A tryptophan on an acid-rich helix marks this site on the target, a DUF2750 domain-containing protein from Bacteroidota. The binder, a nanobody, meets that helix and a charged loop nearby. All structures and outcomes here come from computational prediction, not measurement.

Target: MNQQKINNVFGLDSKERYGYLLRKVADFETIYLISDDEDKYVMIGSNDLSVIPVWPEKEFAELFLTDDWKNYKVVEYDIHDFMEWLTDLEKENVELAGFPNSDFNTIHVSAVDMKNHLLFELSQYE

Starting nanobody: QVQLVESGGGLVQAGGSLRLSCAASGRTDSLVAMGWFRRAPGKEREFVATIFLSSGYTFYTDSVKGRFTISRDHAKNTVSLQMNSLRPEDTAVYYCAAAESYGRPTSEKAYDYWGQGTRVTVSA

Folding the sequences together gives this model.
């Protein structure tokens, strides 16, 4: 992935990046997230809301391995396994941040809504 | 705050079956996943299987797929590992593990609580 693509995609607003996420994840059937130095999946958010950030491509997630996260790892997840996991996340009231930019501007989406959005996108390739 | 107690280990002939159980007690409502690891003589502990407790979705290491089944029993705080078509290389101490937060199922670091282990010996 070249720097011009990175700049163009991060220049999209949060809703556009979420649409990009859904299309790429449905096309390549993988999604990316970050694990900490205890192999726990990274969560962000407030006292009342746990949010897992996800990215469409490894190279976008890798840009976040700086500062406090410099020793963390990007984790690839098969889309079908991820969608099963979304069922657990919904029950645990954990939401997703769909493709944050470097300032962590992002759309927050419920696990059930993201699952439905991914199912719709996947139906376009059947 | 969570204690895990394994049972069901023993001696079995190759080709036989064995069922392990793990009972969790304490503050178990915070658990999101439970699984099994094993340590064969002279080897490092390795991942066997994990189940996500809300959905029932399961993960297995390749060498046990189709032979082992992890399941959550009727009691919400108990998971079982049904081991069929056992081989001598399945000989190990089997450990129950549990997690309060989601993490990589194959990584020991992602699990917060561990049992003492139960020995499984598979004779040729």
């Amino acid at each position: 992935m070249n720097q011009q693509k990175i700049n163009n995609v991060f220049g999209l607003d949060s809703k556009e990046r979420y649409g990009y996420l859904l299309r790429k994840v449905a096309d390549f059937e993988t999604i990316y997230l970050i694990s900490d130095d205890e192999d726990k999946y990274v969560m962000i958010g407030s006292n009342d809301l746990s949010v897992i950030p996800v990215w469409p491509e490894k190279e976008f997630a890798e840009l976040f391995l700086t500062d406090d996260w410099k020793n963390y790892k990007v984790v690839e997840y098969d889309i079908h396994d991820f969608m099963e996991w979304l069922t657990d996340l919904e029950k645990e009231n954990v939401e997703l941040a769909g493709f944050p930019n470097s300032d962590f501007n992002t759309i927050h989406v419920s696990a059930v809504d993201m699952k439905n959005h991914l199912l719709f996108e996947l139906s376009q390739y059947e | 705050q969570v204690q895990l107690v394994e049972s069901g280990g023993g001696l079995v002939q190759a080709g036989g079956s064995l069922r392990l159980s793990c009972a969790a007690s304490g503050r178990t409502d915070s658990l999101v996943a439970m699984g099994w690891f094993r340590r064969a003589p002279g080897k490092e502990r390795e991942f066997v299987a994990t189940i996500f407790l809300s959905s029932g979705y399961t993960f297995y290491t390749d060498s046990v797929k189709g032979r082992f089944t992890i399941s959550r029993d009727h009691a919400k705080n108990t998971v079982s590992l049904q081991m069929n078509s056992l081989r001598p290389e399945d000989t190990a101490v089997y450990y129950c593990a549990a997690a309060e937060s989601y993490g990589r199922p194959t990584s020991e670091k992602a699990y917060d609580y561990w049992g003492q282990g139960t020995r499984v010996t598979v004779s040729a």

Numbering runs sequentially along each chain, and every change is in the binder.

## Trial 1

Problem: Ser55 in CDR2 rests against target Thr87 and hydrogen-bonds to Asp88 through both side chain and backbone. What does S55G do?

Solution: The predicted effect is strongly positive, and this becomes the baseline. Gly55 keeps the backbone bond, and binder Ser54 adds its own to target Asp88. Glycine's flexibility may let the turn fit the helix better.

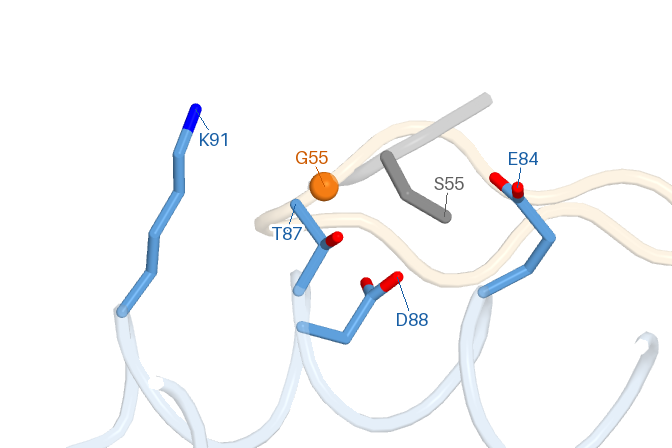
S55G beside target Thr87 and Asp88, with the old side chain gray, the new residue orange and the target blue. The close-ups each come from a single predicted structure, whose polar contacts are dashed; the description keeps to bonds found in a majority of the models.

## Trial 2

Problem: Gly55 bonds to target Asp88, which Gly56 only grazes. How do G55R and G56H fare?

Solution: They are predicted to be highly deleterious. No reliable complex emerges, perhaps because the turn cannot accommodate bulk, even with a complementary charge.

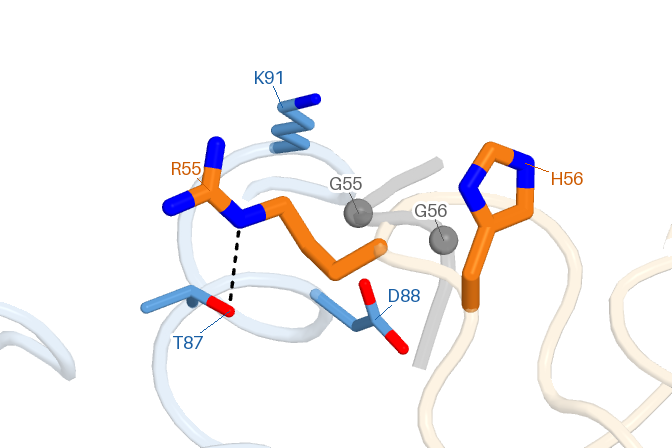
G55R and G56H near target Thr87, Asp88 and Lys91.

## Trial 3

Problem: Tyr57 in CDR2 hydrogen-bonds to target Asp81 and touches Glu84. Arg104 in CDR3 touches target Tyr41 and bonds to Asp39 backbone to backbone. What follows from Y57F and R104K?

Solution: The pair is predicted to be beneficial and is carried forward. Phe57 loses the hydrogen bond but reaches target Trp85, while Lys104 preserves arginine's contacts. Aromatic packing may explain the gain, though neither change is tested alone.

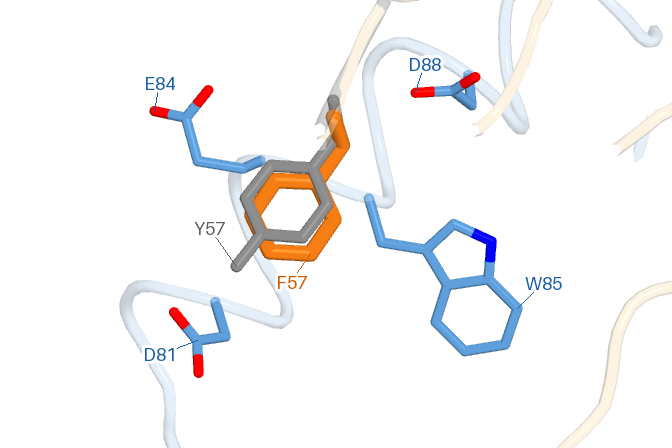
Y57F beside target Asp81, Glu84 and Trp85.

## Trial 4

Problem: Val32 in CDR1 leans on target Glu92. What does V32I do?

Solution: The predicted effect is negative. Ile32 makes no lasting contact, binder Tyr102 leaves target Glu92, and binder Ser101 loses its hydrogen bond to target Lys40. The extra carbon may nudge CDR3 in this setting.

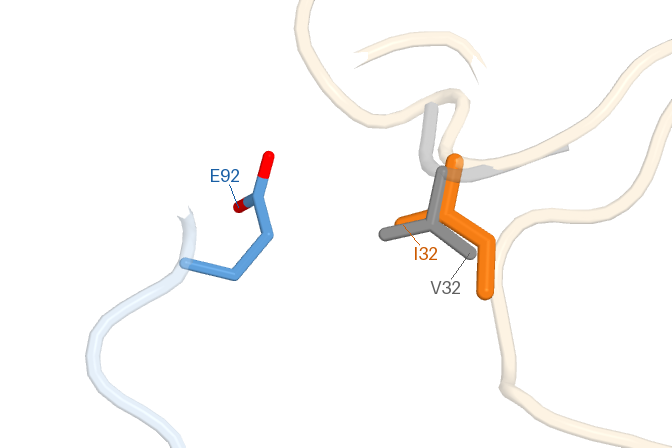
V32I near target Glu92.

## Trial 5

Problem: Ser54 hydrogen-bonds to target Asp88, Lys91 and Glu92, Gly56 skims target Asp88, and Asp112 in CDR3 forms a salt bridge with target Lys40. What about S54W, G56Q and D112Y?

Solution: The set is predicted to be strongly deleterious, leaving no dependable binding mode. A crowded turn or the removed charge could be responsible.

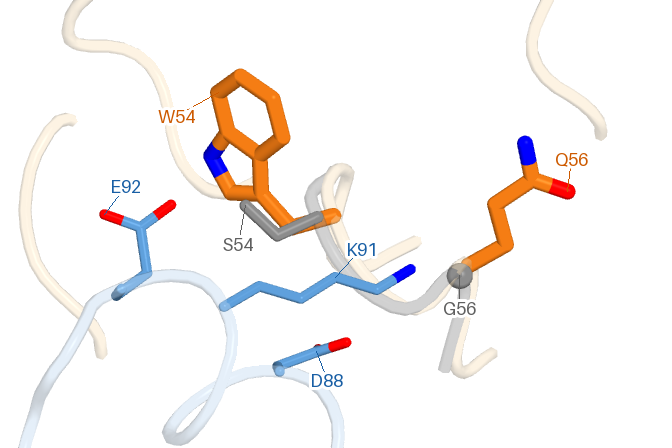
S54W and G56Q near target Asp88, Lys91 and Glu92.

## Trial 6

Problem: Tyr102 in CDR3 pairs backbones with target Tyr41 and lies against Trp85, Asp88, Leu89 and Glu92. Gly55 and Asp112 hold target Asp88 and Lys40, respectively. How do G55Y, Y102H and D112Q fare?

Solution: The predicted effect is sharply negative, and the binder's placement is uncertain. Turn shape, ring packing and the salt bridge may all suffer.

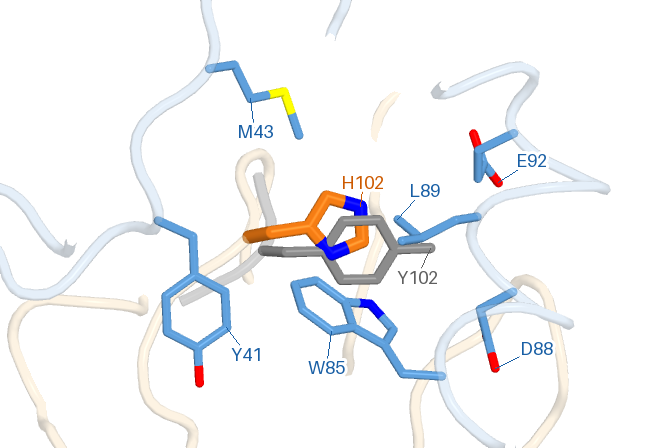
Y102H, overlaid on the baseline pose, near target Tyr41, Trp85 and Leu89.

## Trial 7

Problem: Val32 touches target Glu92, while Gly103 in CDR3 brushes target Asp39, Lys40 and Tyr41. What do V32R and G103L do?

Solution: They are predicted to be deleterious. Arg32 reaches target Met43 and the Leu103 backbone bonds to target Tyr41, but binder Ser54, Ser101 and Tyr102 each give up an interaction, which may outweigh the gains.

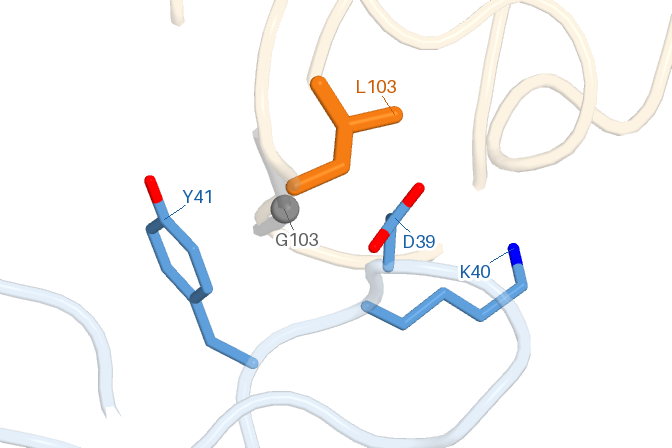
G103L beside target Asp39, Lys40 and Tyr41.

## Trial 8

Problem: Val32 and Tyr102 both touch target Glu92, and Ser101 hydrogen-bonds to target Lys40. What comes of V32F, S101N and Y102F?

Solution: A large negative effect is predicted, with no trustworthy pose. Larger residues at 32 and 101 might crowd CDR3, but the three changes cannot be separated.

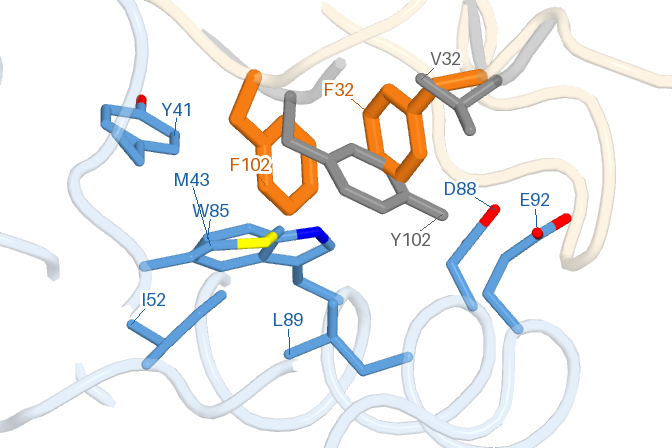
Y102F and V32F, overlaid on the baseline pose, near target Trp85 and Glu92.

## Trial 9

Problem: Leu53 in CDR2 hardly reaches target Asp88. Does L53F matter?

Solution: It is predicted to be highly deleterious, and no convincing complex forms. Direct contacts do not explain this; the ring may distort CDR2.

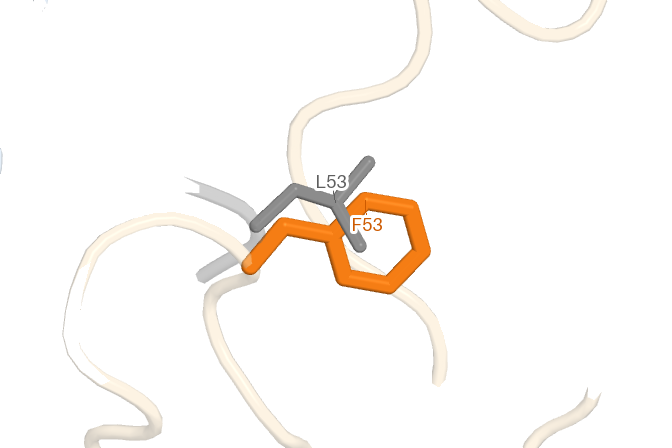
L53F, with no target residue close enough to draw.

## Trial 10

Problem: Ser54 bonds to the target helix, Phe57 covers target Asp81, Glu84 and Trp85, and Phe59 grazes target Tyr77. How do S54K, F57R and F59L fare?

Solution: The predicted effect is strongly negative. Arg57 forms a salt bridge with target Glu84, but Lys54 lacks serine's hydrogen bonds, Leu59 makes no stable contact, and binder positions 52 and 57 both leave target Trp85. Charge pairing seems unable to repay these losses.

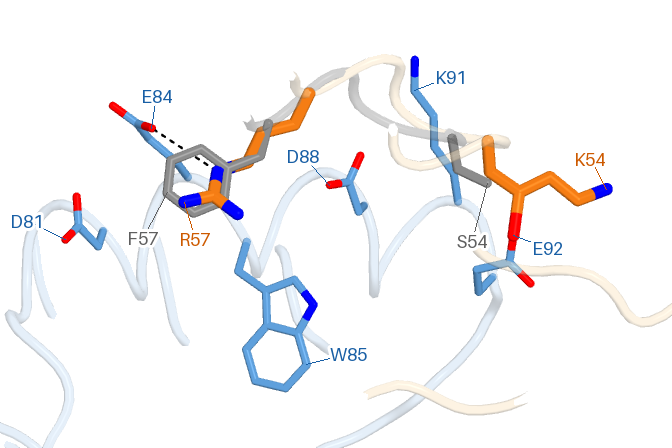
F57R and S54K near target Glu84, Trp85 and Glu92.

## Trial 11

Problem: Ser54 hydrogen-bonds to target Glu92, and Lys104 lies along target Asp39 and Tyr41. What do S54R and K104Y bring?

Solution: The pair is predicted to be very deleterious, although Arg54 gains a salt bridge with target Glu92. Tyr104 shifts its packing to target Val75, and binder Phe57 loses target Trp85, suggesting that added bulk disturbs the fit.

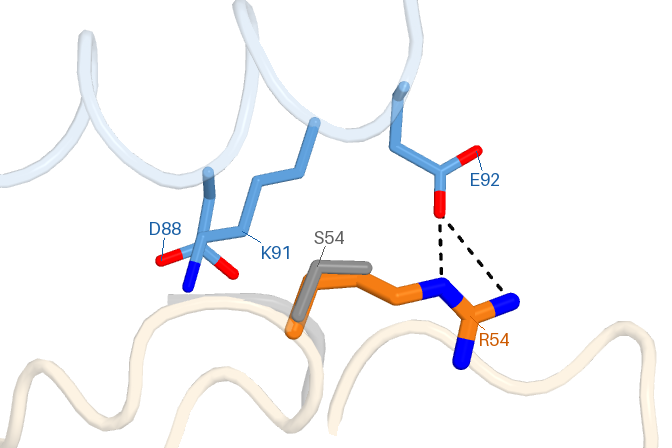
S54R beside target Asp88, Lys91 and Glu92.

## Trial 12

Problem: Gly103 only skirts the target loop from Asp39 to Tyr41. What happens with G103A?

Solution: One methyl group has a large negative predicted effect, leaving no reliable pose. This position probably needs glycine's small size or backbone freedom.

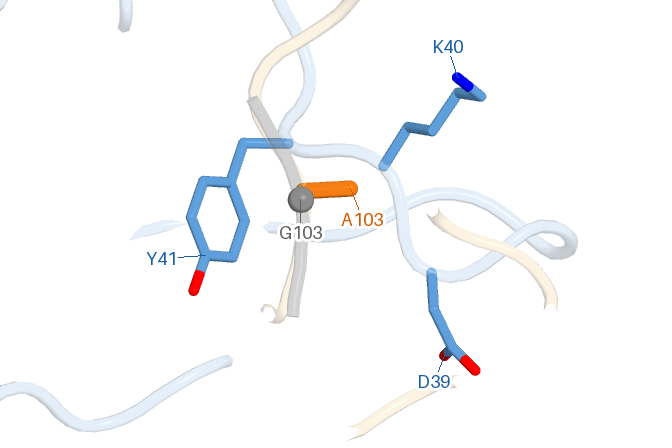
G103A, overlaid on the baseline pose, beside target Asp39, Lys40 and Tyr41.

## Trial 13

Problem: Lys104 rests on target Asp39 and Tyr41 and pairs backbones with the former. What does K104N do?

Solution: It is predicted to be roughly neutral, so the baseline keeps lysine. Asn104 retains only the backbone bond, suggesting that lysine's charge and packing add little.

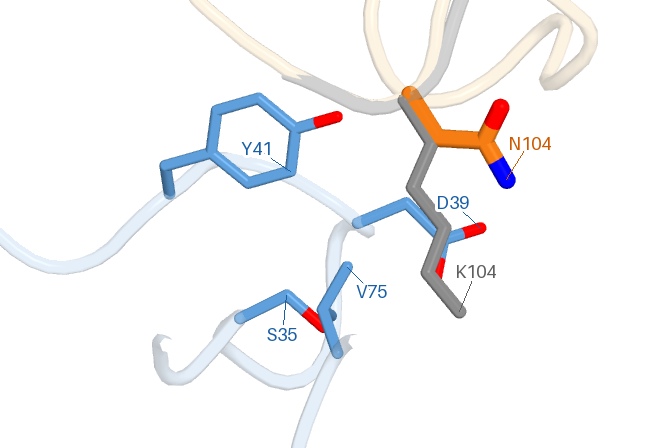
K104N near target Asp39, Tyr41 and Val75.

## Trial 14

Problem: Phe57 contacts target Asp81, Glu84 and Trp85, while Gly103 brushes the target loop. What about F57M and G103N?

Solution: The predicted effect is heavily negative, with no clear docking position. Given G103A, losing glycine could suffice, so methionine's contribution is unknown.

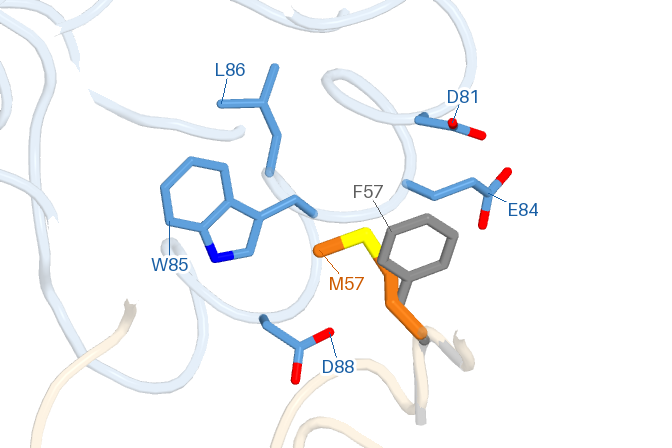
F57M, overlaid on the baseline pose, near target Asp81, Glu84 and Trp85.

## Trial 15

Problem: Tyr102 sits among target Trp85, Asp88, Leu89 and Glu92. How does Y102R fare?

Solution: Arginine is predicted to be strongly deleterious, yielding no credible complex. Despite the nearby acids, this patch probably prefers a hydrophobic ring to a charge.

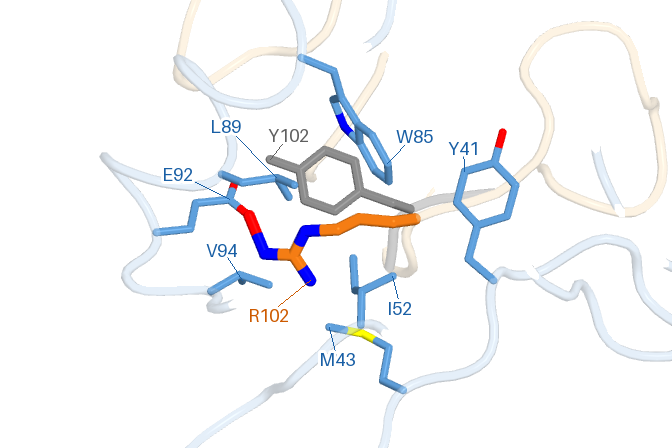
Y102R among target Tyr41, Met43, Trp85 and Leu89.

## Trial 16

Problem: Tyr102 lies against the target helix. Further along CDR3, Lys109 bonds to the backbone of target Asp37 and touches Glu38, and the Ala110 backbone bonds to target Lys40. What do Y102F, K109S and A110D do?

Solution: Their predicted effect is strongly negative, and the pose is unresolved. Removing a positive charge and adding a negative one may repel the acidic target loop, though no change is isolated.

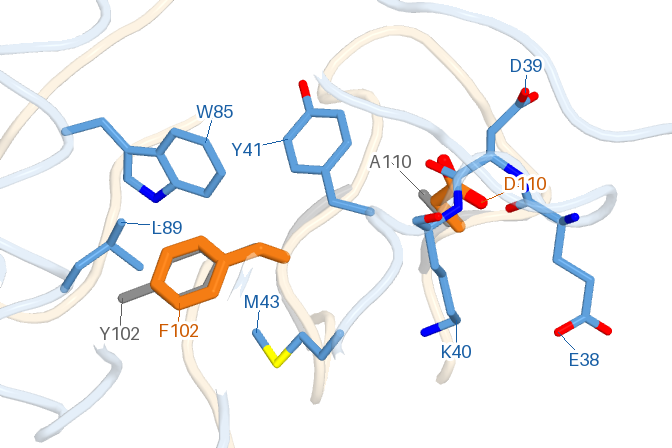
Y102F and A110D, overlaid on the baseline pose, near target Asp39, Lys40 and Trp85.

## Trial 17

Problem: Val32 and Tyr102 share target Glu92, while Thr106 in CDR3 has no consistent target contact. What results from V32I, Y102F and T106D?

Solution: The combination is predicted to be beneficial and becomes the baseline. Phe102 keeps tyrosine's contacts and adds target Met43, Ile32 touches target Glu92, and Asp106 has no steady partner. A less polar ring may suit the patch, but credit is uncertain: V32I alone is predicted to be deleterious, as are both earlier sets containing Y102F.

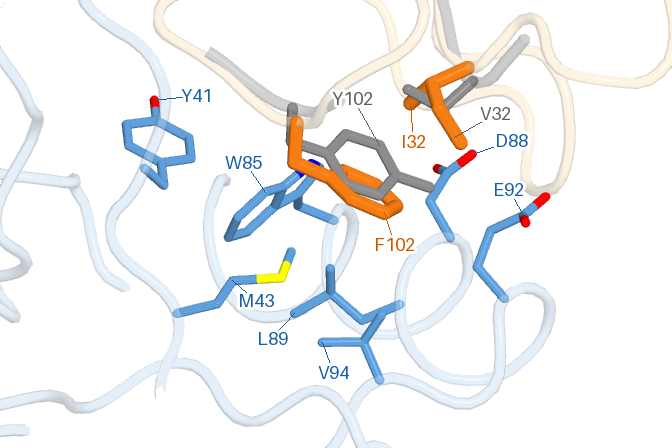
Y102F and V32I near target Met43, Trp85 and Glu92.

## Trial 18

Problem: Phe102 touches target Met43, Trp85, Asp88, Leu89 and Glu92. What does F102L do?

Solution: The predicted effect is very negative. Leu102 keeps the backbone bond to target Tyr41 but packs against only Met43 and Leu89. Leucine seems too small to span the patch.

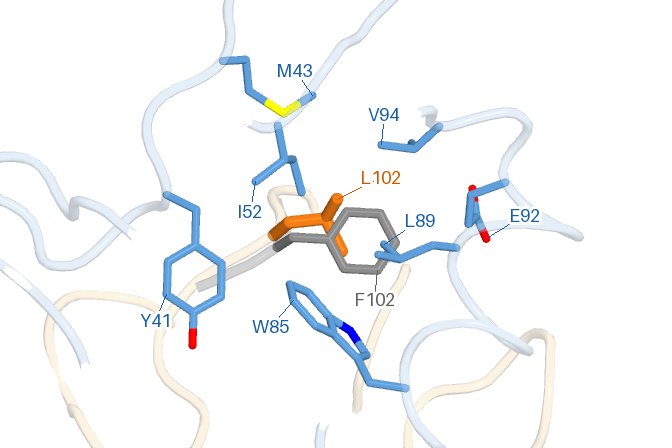
F102L among target Met43, Trp85 and Leu89.

## What the target wants

The best design carries V32I, S55G, Y57F, Y102F, R104K and T106D, whose combined predicted effect is strongly positive relative to the start.

Final nanobody: QVQLVESGGGLVQAGGSLRLSCAASGRTDSLIAMGWFRRAPGKEREFVATIFLSGGFTFYTDSVKGRFTISRDHAKNTVSLQMNSLRPEDTAVYYCAAAESFGKPDSEKAYDYWGQGTRVTVSA

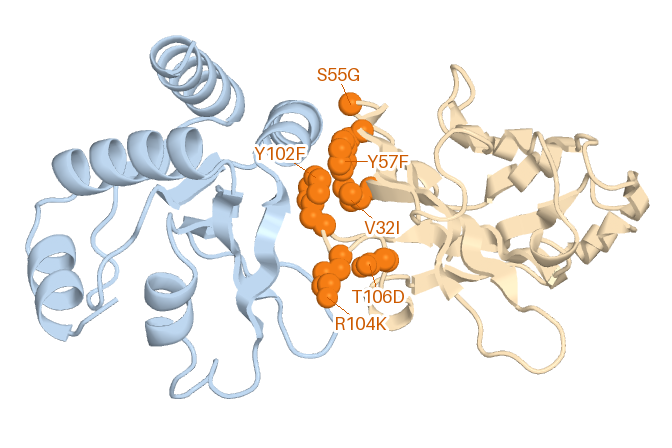
The final complex, with the target pale blue, the binder pale orange and the changed side chains as orange spheres.

The predictions favor aromatic rings at binder positions 52, 57 and 102 around target Trp85, with Phe102 also reaching target Met43 and Leu89. They favor a compact CDR2 turn, where Ser54 and Gly55 offer backbone bonds to target Asp88, and a branched aliphatic residue at 32, with isoleucine's value depending on context.

Along the target loop, the favored design keeps backbone pairing from binder positions 102 and 104, with glycine between them and lysine or asparagine at 104. It also retains binder Lys109 by target Glu38 and binder Asp112 by target Lys40, though neither is tested alone. The predictions discourage added bulk at 53 to 56, any side chain at 103, arginine or leucine at 102, and salt bridges gained at the expense of packing.